Designing a minibinder against a Uma2 family endonuclease

The target is a Uma2 family endonuclease from Sphingomonadales, possibly one domain of the full protein.

Target sequence: MATRADPYYRPITVEEFFSLTLSSDRKFELDRGVIVAMAGGTRRHAQVQGNLFVALHSRLRGSPCRPFGSDMAIKTSDSSVRYPDASVVCGVTAADDAETSFDNPMLIAEILSPTTRDNDLGTKLKEYEALASLEMILFIDPADETIRLHQRLGPDSWRIDKRLEGDIPLPSLNITLPRAEIFARD

Starting minibinder, 89 residues: MKAFYILLMLPFGDDASEEAYEEVIEQVLKLLRKMVKDLSEEELKKIEEFIKDNPGKPIPIYVPEDGSMLLKVFDKDGKLIKELTIERD

Computed backbone of the complex, before any changes:
Amino acid sequence: MATRADPYYRPITVEEFFSLTLSSDRKFELDRGVIVAMAGGTRRHAQVQGNLFVALHSRLRGSPCRPFGSDMAIKTSDSSVRYPDASVVCGVTAADDAETSFDNPMLIAEILSPTTRDNDLGTKLKEYEALASLEMILFIDPADETIRLHQRLGPDSWRIDKRLEGDIPLPSLNITLPRAEIFARD
Amino acid sequence: MKAFYILLMLPFGDDASEEAYEEVIEQVLKLLRKMVKDLSEEELKKIEEFIKDNPGKPIPIYVPEDGSMLLKVFDKDGKLIKELTIERD
């Protein structure tokens, strides 16, 4: 796409992005200086998203780590802001309750859909892998109930389980998420 | 010269409900009102109709400082197939 080479184009800054969008229903992301508007997911996507949040929340109570849903902005670079389906941030205090974004998640999870799959596994994955705080990236596909788990081994090194079998180990959080809870229909 | 660039991504097929589509469109129009001074109801209607007439297609929206607007639709090969221009002055 030659749009970034247009002589009348400039990237939108993170500060401009938040100034324009924080009063909205957060249907926007910032992708390398471009505001992107995205529709919501299917009923099944929403169900799996809720299941994931509950599974994380119940196991993280009493720990220093807290899960957040798709309303929590993650600043992934000086030019990108994302709203992943779930994130986990550690060391959150009440002094920061008015803050509207994090740049230091320990876990990010995306629930895949046909229209977002290529971007989630492409551009967004590269952005997430560049976040120094991020230890785990979880991709859940509701269509075939597959789970992809990336676990950080070092600054530029990741273990990738492309089709994880069984339950989801999250050792950096000292929890395990049961597969049955993630895909439950009840 | 400076122009803001918004990329509207509407999913194909059954990825979202009709209500989710309408909500995203409403939020984009609201954003454009913030970015462009004195957008008329007629101009907003034209933009809304253009977006609705091109379902499931990415729609880049260019917003230069003079408050004009350019919306484009490309095919799968990157060829421009439709556009809407909103002029100023």

The site includes the target's N-terminal loop around Y9 and R10, a strand from V34 to A37, a hydrophobic patch of L20, F28 and I35, and a loop bearing T115. The binder starts with its first strand along the target's strand and its first helix over the patch. Every structure and outcome here is computed, and none is measured. Each design is compared with the parent, the best design so far, and mutated positions always belong to the binder.

What happens with V to L at position 24? In the first helix, this valine rests against the target's K27 and A39.

Result: Predicted binding is about the same, and the parent stays. The pose shifts, and leucine also reaches the target's A37 and M38. There seems to be room for a longer aliphatic side chain, but little reward.

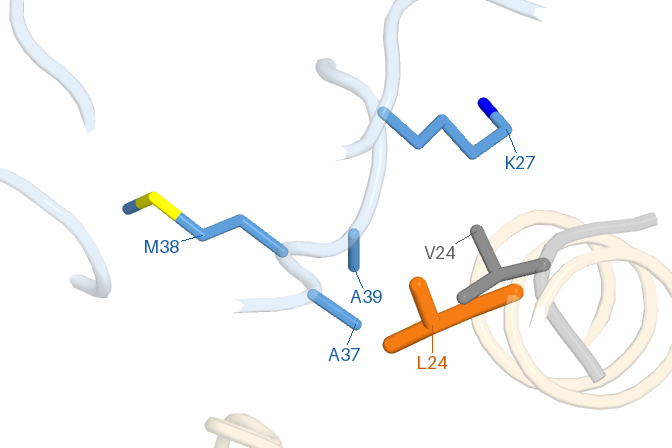
V to L at position 24 near target K27, A37, M38 and A39, with the old side chain gray, the new one orange and target residues blue. Here and below, any dashes link polar atoms that lie close in one sampled model; the text goes by what most predictions agree on, which may be fewer bonds.

How about Q to N at position 27? This helix glutamine hydrogen bonds to the side chain and backbone of the target's D25 and packs against D25 and F28.

Result: There is no clear predicted change, so glutamine remains. In a shifted pose, the shorter asparagine gives up those bonds and lies against the target's K27 and F28, suggesting that the bonds contribute little.

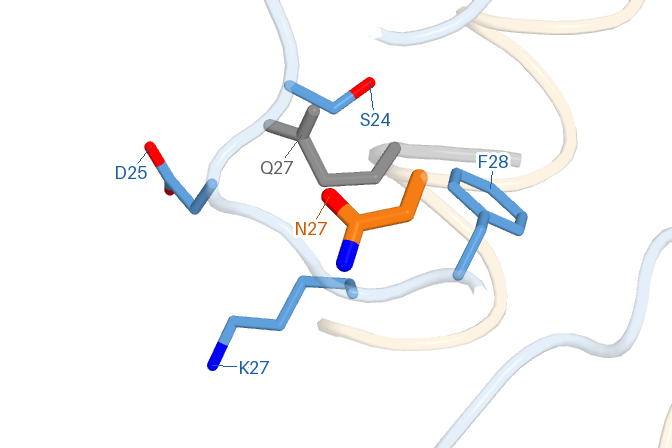
Q to N at position 27, with target S24, D25, K27 and F28.

What follows from L to F at position 8? This leucine in the first strand only grazes the target's A37.

Result: The mutation is computed to be neutral and is set aside. Phenylalanine also just grazes A37. As the pose moves, binder Y62 gains the target's Y9 while binder V24 loses A39, perhaps an even trade.

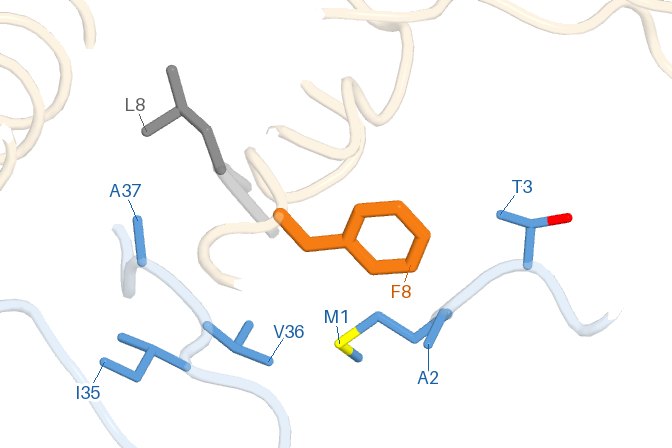
L to F at position 8, with target residues including I35, V36 and A37.

Consider Y to S at position 5. This loop tyrosine hydrogen bonds to the target's T3 and packs against T3, Y9 and V34. How does serine compare?

Result: Predicted binding holds level, and the parent is unchanged. Serine retains only the contact with the target's Y9, so the tyrosine ring appears dispensable.

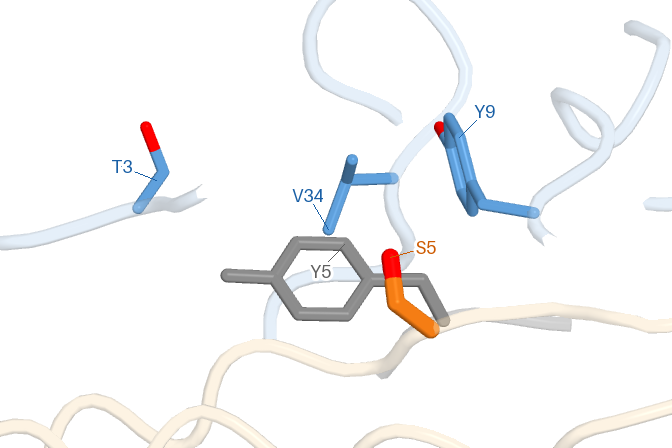
Y to S at position 5, with target T3, Y9 and V34.

What does F to K at position 12 do? This loop phenylalanine brushes the target's T115.

Result: The design is neither a better nor a poorer predicted binder, and it is dropped. Lysine makes no lasting target contact, and there was probably little to lose.

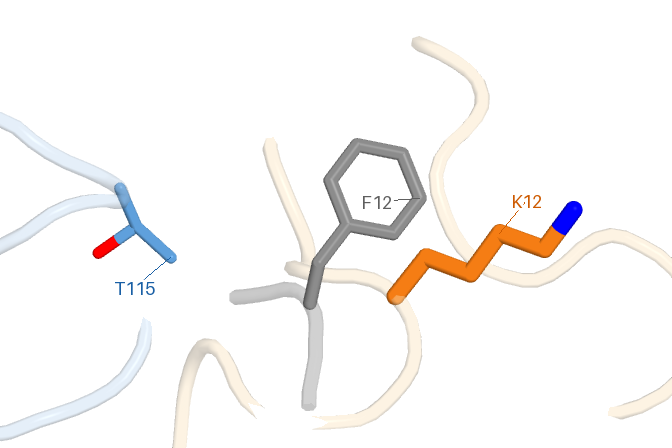
F to K at position 12, beside target T115.

And F to Y at position 12, adding a hydroxyl to the ring that brushes the target's T115?

Result: Predicted binding is again much the same, and phenylalanine stays. Tyrosine touches T115 just as lightly, consistent with a position at the margin of the interface.

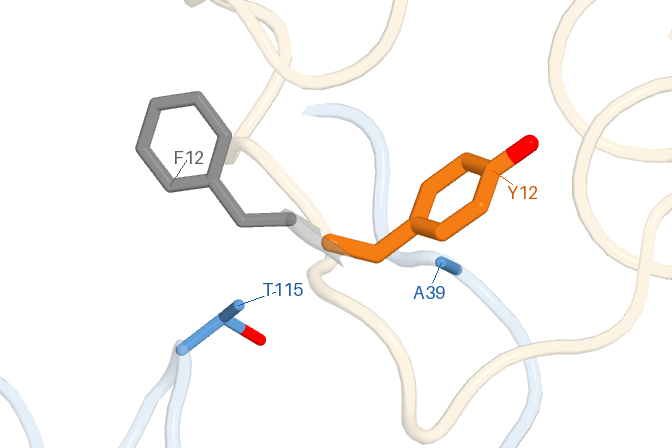
F to Y at position 12 near target A39 and T115, with the old binder laid onto the new pose.

What comes of F to P at position 4? In the binder's N-terminal loop, this phenylalanine lies against the target's R10 and I12.

Result: The mutation is predicted to improve binding, and this design becomes the parent. The pose shifts, with proline keeping R10 but not I12. Contacts alone do not explain the gain. Proline restricts backbone rotation and may hold the loop in a useful shape.

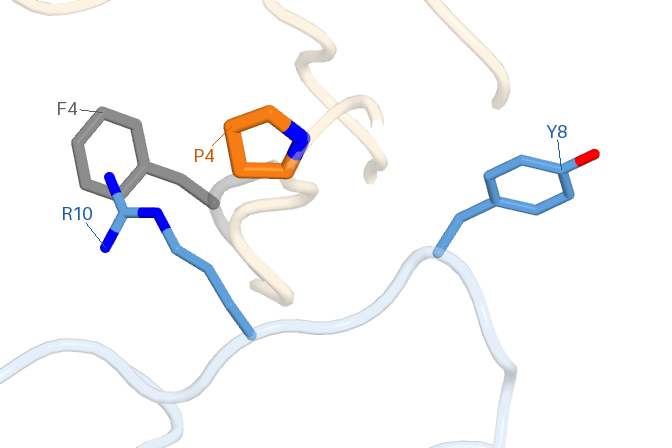
F to P at position 4 near target Y8 and R10, with the old binder laid onto the new pose.

What about Y to P at position 5, next door? In the current parent, the tyrosine packs against only the target's Y9.

Result: This is a predicted gain, and P5 joins P4 in the parent. Proline only skims the target's V34, but the strands pair differently: the backbones of binder I6 and L8 now hydrogen bond to the target's I35, replacing the bond from binder L7, which packs against I35 instead. Binder P4 loses R10, and Q27 loses a bond to the target's R26 backbone. Since serine made no difference in the earlier parent, the benefit probably comes from proline's backbone constraint more than from removing the ring.

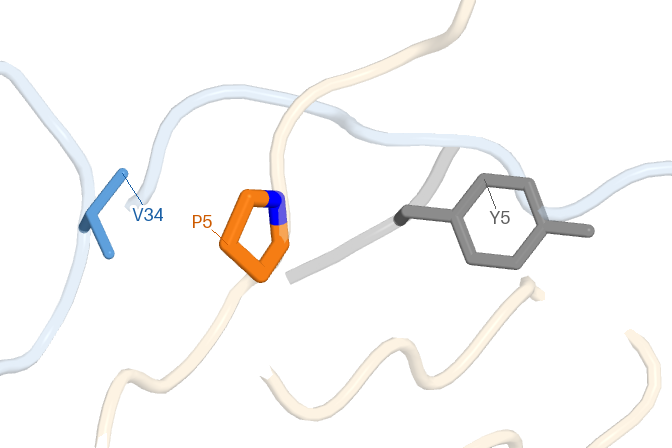
Y to P at position 5 near target V34, with the old binder laid onto the new pose.

What is the effect of E to H at position 65, a loop residue with no persistent target contact?

Result: There is a large predicted loss, and the parent stands. Histidine makes no stable contact either, yet the pose changes. The binder's N-terminus gains contacts with the target's Y9, R10 and I12, while binder I6, L7 and L8 lose their hold on I35. Local contacts do not explain why, though removing a negative charge might act indirectly.

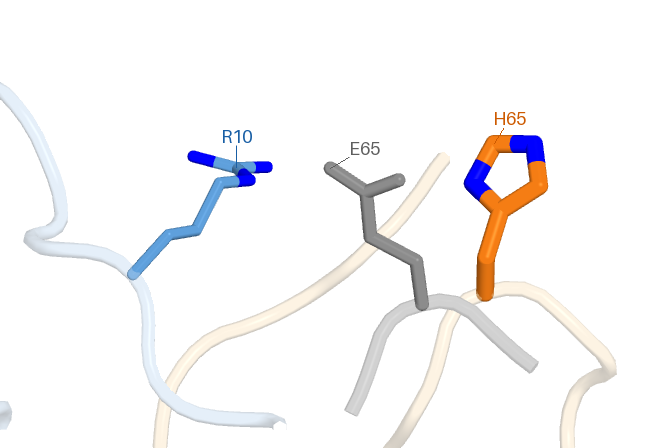
E to H at position 65, with target R10.

What happens with L to Y at position 8? This leucine's backbone now hydrogen bonds to the target's I35 and A37.

Result: The design is a poorer predicted binder, so leucine stays. Tyrosine preserves those bonds and adds packing on the target's V36, while binder I6 gains Y9. These contacts do not account for the loss. Phenylalanine was tolerated in an earlier pose, so either the hydroxyl or the changed strand pairing may matter.

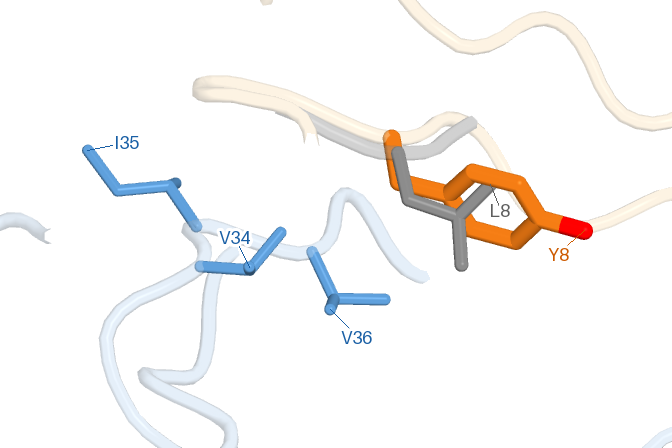
L to Y at position 8, with target V34, I35 and V36.

How does V to H at position 24 fare? In this parent, the valine packs against the target's K27.

Result: It is computed to be strongly unfavorable and is discarded. In a shifted pose, histidine lies against the target's A37 and M38, while binder Q27 leaves F28 and hydrogen bonds to S24. Leucine reached A37 and M38 without penalty earlier, so the rigid, polar ring is the likelier problem than length.

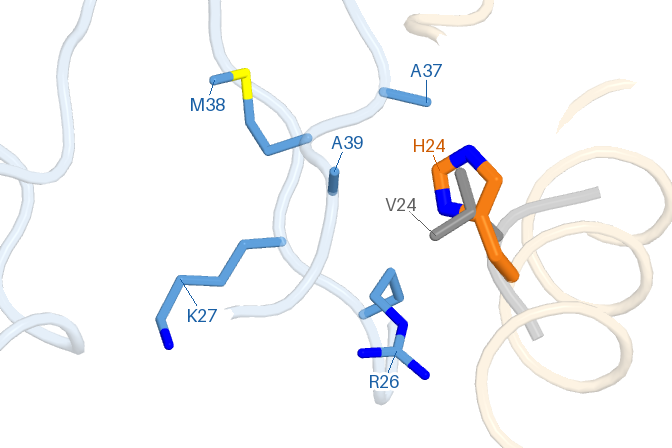
V to H at position 24, with target R26, K27, A37, M38 and A39.

Consider L to F at position 31. This helix leucine sits on the target's L20, F28 and I35. What does an aromatic ring do there?

Result: It is predicted to impair binding severely, and leucine is retained. Phenylalanine keeps only F28. The pose moves, and backbone bonding to the target's I35 passes from binder I6 and L8 back to L7. The patch seems to fit a branched side chain better than a broad, flat one.

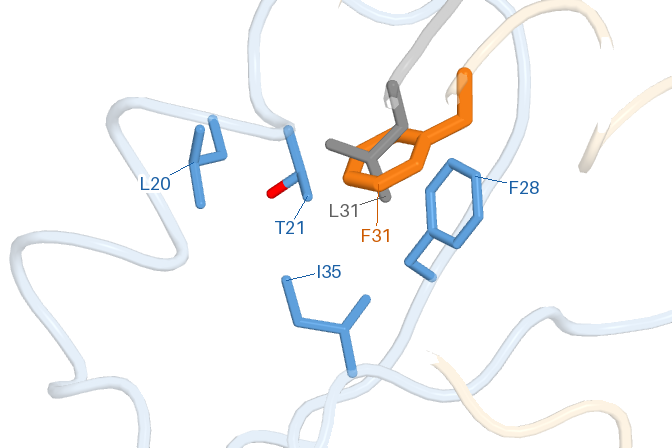
L to F at position 31, with target L20, T21, F28 and I35.

What about A to L at position 3, a loop alanine in slight contact with the target's Y9?

Result: The mutation is predicted to diminish binding and is not kept. Leucine merely brushes the target's R10. Binder V24 gains A39, but backbone bonds from binder I6 to I35, and from L8 and L10 to A37, disappear. The added bulk may displace the neighboring strand.

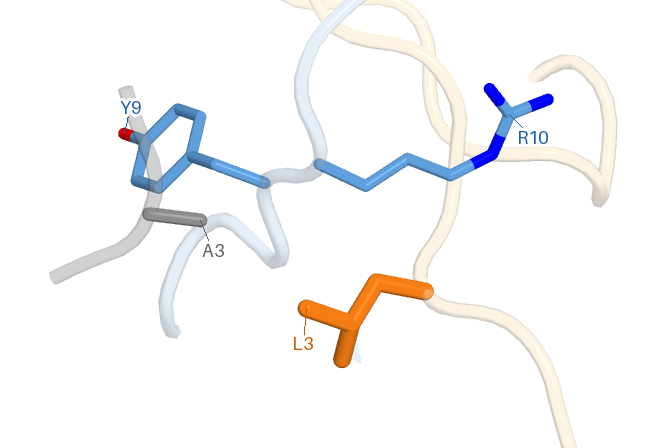
A to L at position 3 near target Y9 and R10, with the old binder laid onto the new pose.

What does Q to V at position 27 bring? The glutamine here hydrogen bonds to the backbone of the target's D25 and packs against D25 and F28.

Result: Predicted binding is essentially unchanged, as is the parent. Valine packs against the target's K27 and F28, and binder V24 gains A39. As with asparagine, nonpolar contact seems to suffice.

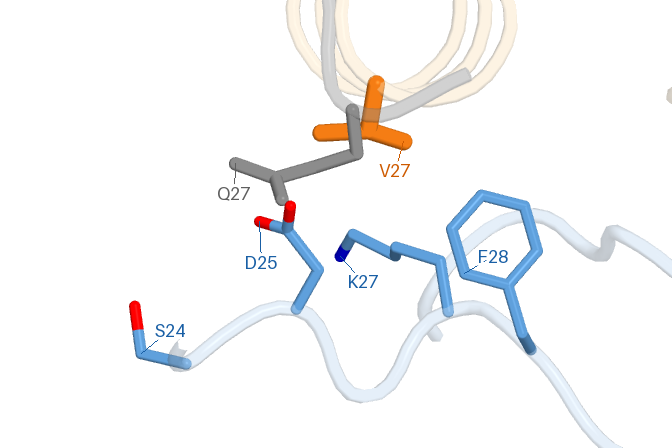
Q to V at position 27, with target S24, D25, K27 and F28.

What follows from L to N at position 10? Just past the first strand, this leucine packs against the target's V36 and M38, and its backbone bonds to A37.

Result: A predicted loss follows, and the parent stays. Asparagine holds no steady contact, and the shifted pose also separates binder I6 and L7 from the target's I35, and binder F12 from A39. A small polar amide is probably a poor substitute on this hydrophobic surface.

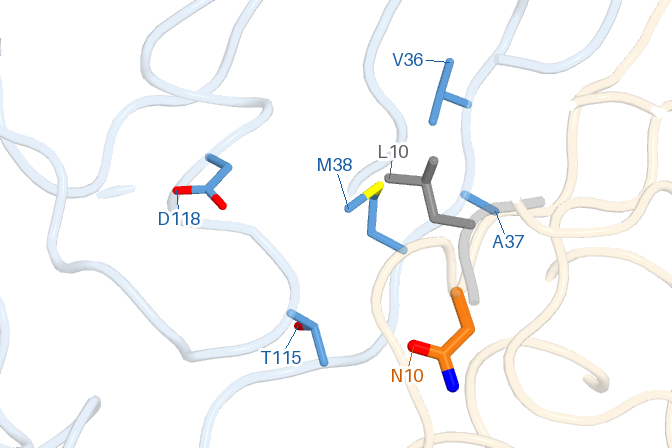
L to N at position 10, with target residues including V36, A37 and M38.

What happens with I to R at position 6 together with M to R at position 9? Both lie in the first strand, where I6 makes a backbone bond to the target's I35 and M9 grazes A37.

Result: The pair gives a better predicted binder and becomes the parent. Binder R6 forms a salt bridge with the target's E16 and packs against R10 and I12. Binder R9 forms a salt bridge with D31, packs against V34, and takes over backbone bonding to I35 and A37 from binder L8. In the new pose, the backbone of binder P5 also bonds to the target's R10. The salt bridges plausibly outweigh the nearby positive charges of the target's R10 and R32, but neither mutation can be credited alone.

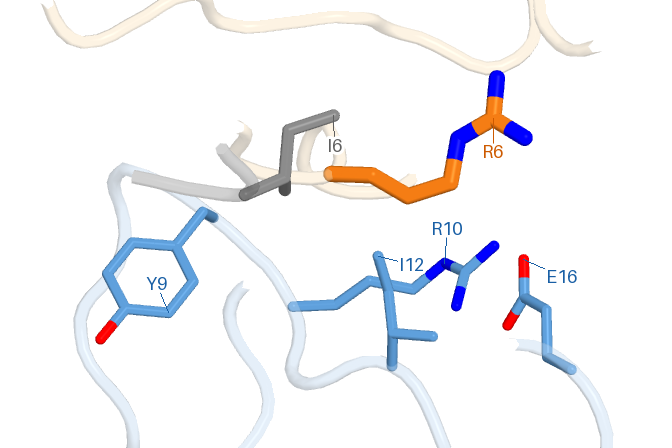
I to R at position 6, with target Y9, R10, I12 and E16.

What is the effect of A to L at position 16, a loop alanine with no regular target contact?

Result: The mutation is predicted to boost binding and is carried forward. Leucine packs against the target's T115, and binder Y62 gains the target's P7. The longer side chain probably spans a gap that alanine could not.

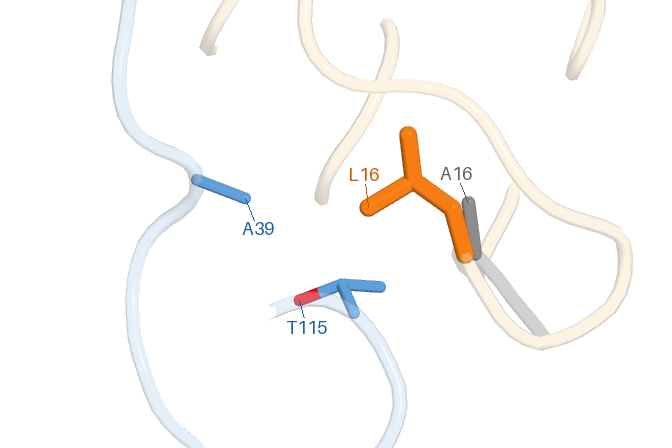
A to L at position 16, with target A39 and T115.

How does Q to N at position 27 fare in this parent? Glutamine now packs against the target's D25, R26 and F28 and hydrogen bonds to the R26 backbone.

Result: There is no appreciable predicted change, and glutamine stays. Asparagine lies against the target's K27 and F28, and binder K34 loses its hydrogen bond to S23. These peripheral bonds appear to matter little.

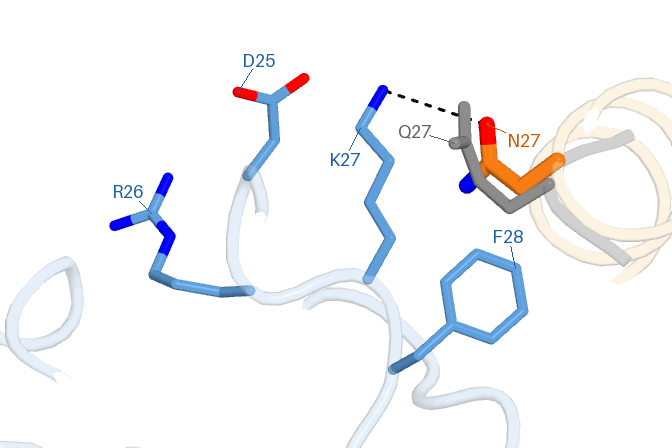
Q to N at position 27, with target D25, R26, K27 and F28.

The best design carries P4, P5, R6, R9 and L16. It is a far better predicted binder than the start, and its interface is modelled with confidence.

Final sequence: MKAPPRLLRLPFGDDLSEEAYEEVIEQVLKLLRKMVKDLSEEELKKIEEFIKDNPGKPIPIYVPEDGSMLLKVFDKDGKLIKELTIERD

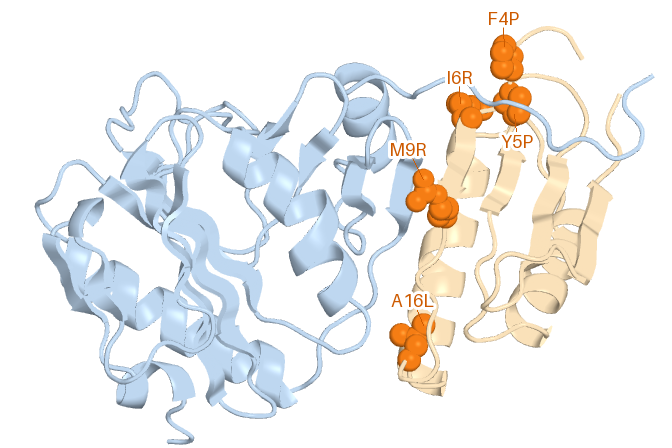
The final complex, with the target pale blue, the binder pale orange and side chains that differ from the start as orange spheres.

What does this target want from a binder? The predictions favor a strand whose backbone pairs with the target's I35 and A37, through binder positions 7 and 9 in the final model. They favor prolines at 4 and 5, against the target's Y8, Y9 and R10, and arginines at 6 and 9, tested only together, facing E16 and D31. Leucine suits position 31 on the L20, F28 and I35 patch, and position 16 beside T115. Position 24 accepts valine or leucine, while 12 and 27 tolerate varied side chains.

The predictions argue most strongly against phenylalanine at 31, histidine at 24, and histidine in place of glutamate at 65. In the parent where they were tried, leucine at 3, tyrosine at 8 and asparagine at 10 are also unfavorable. Most of these losses come with disturbed strand pairing, so the models favor side chains that fit their own surface while leaving that backbone pairing intact.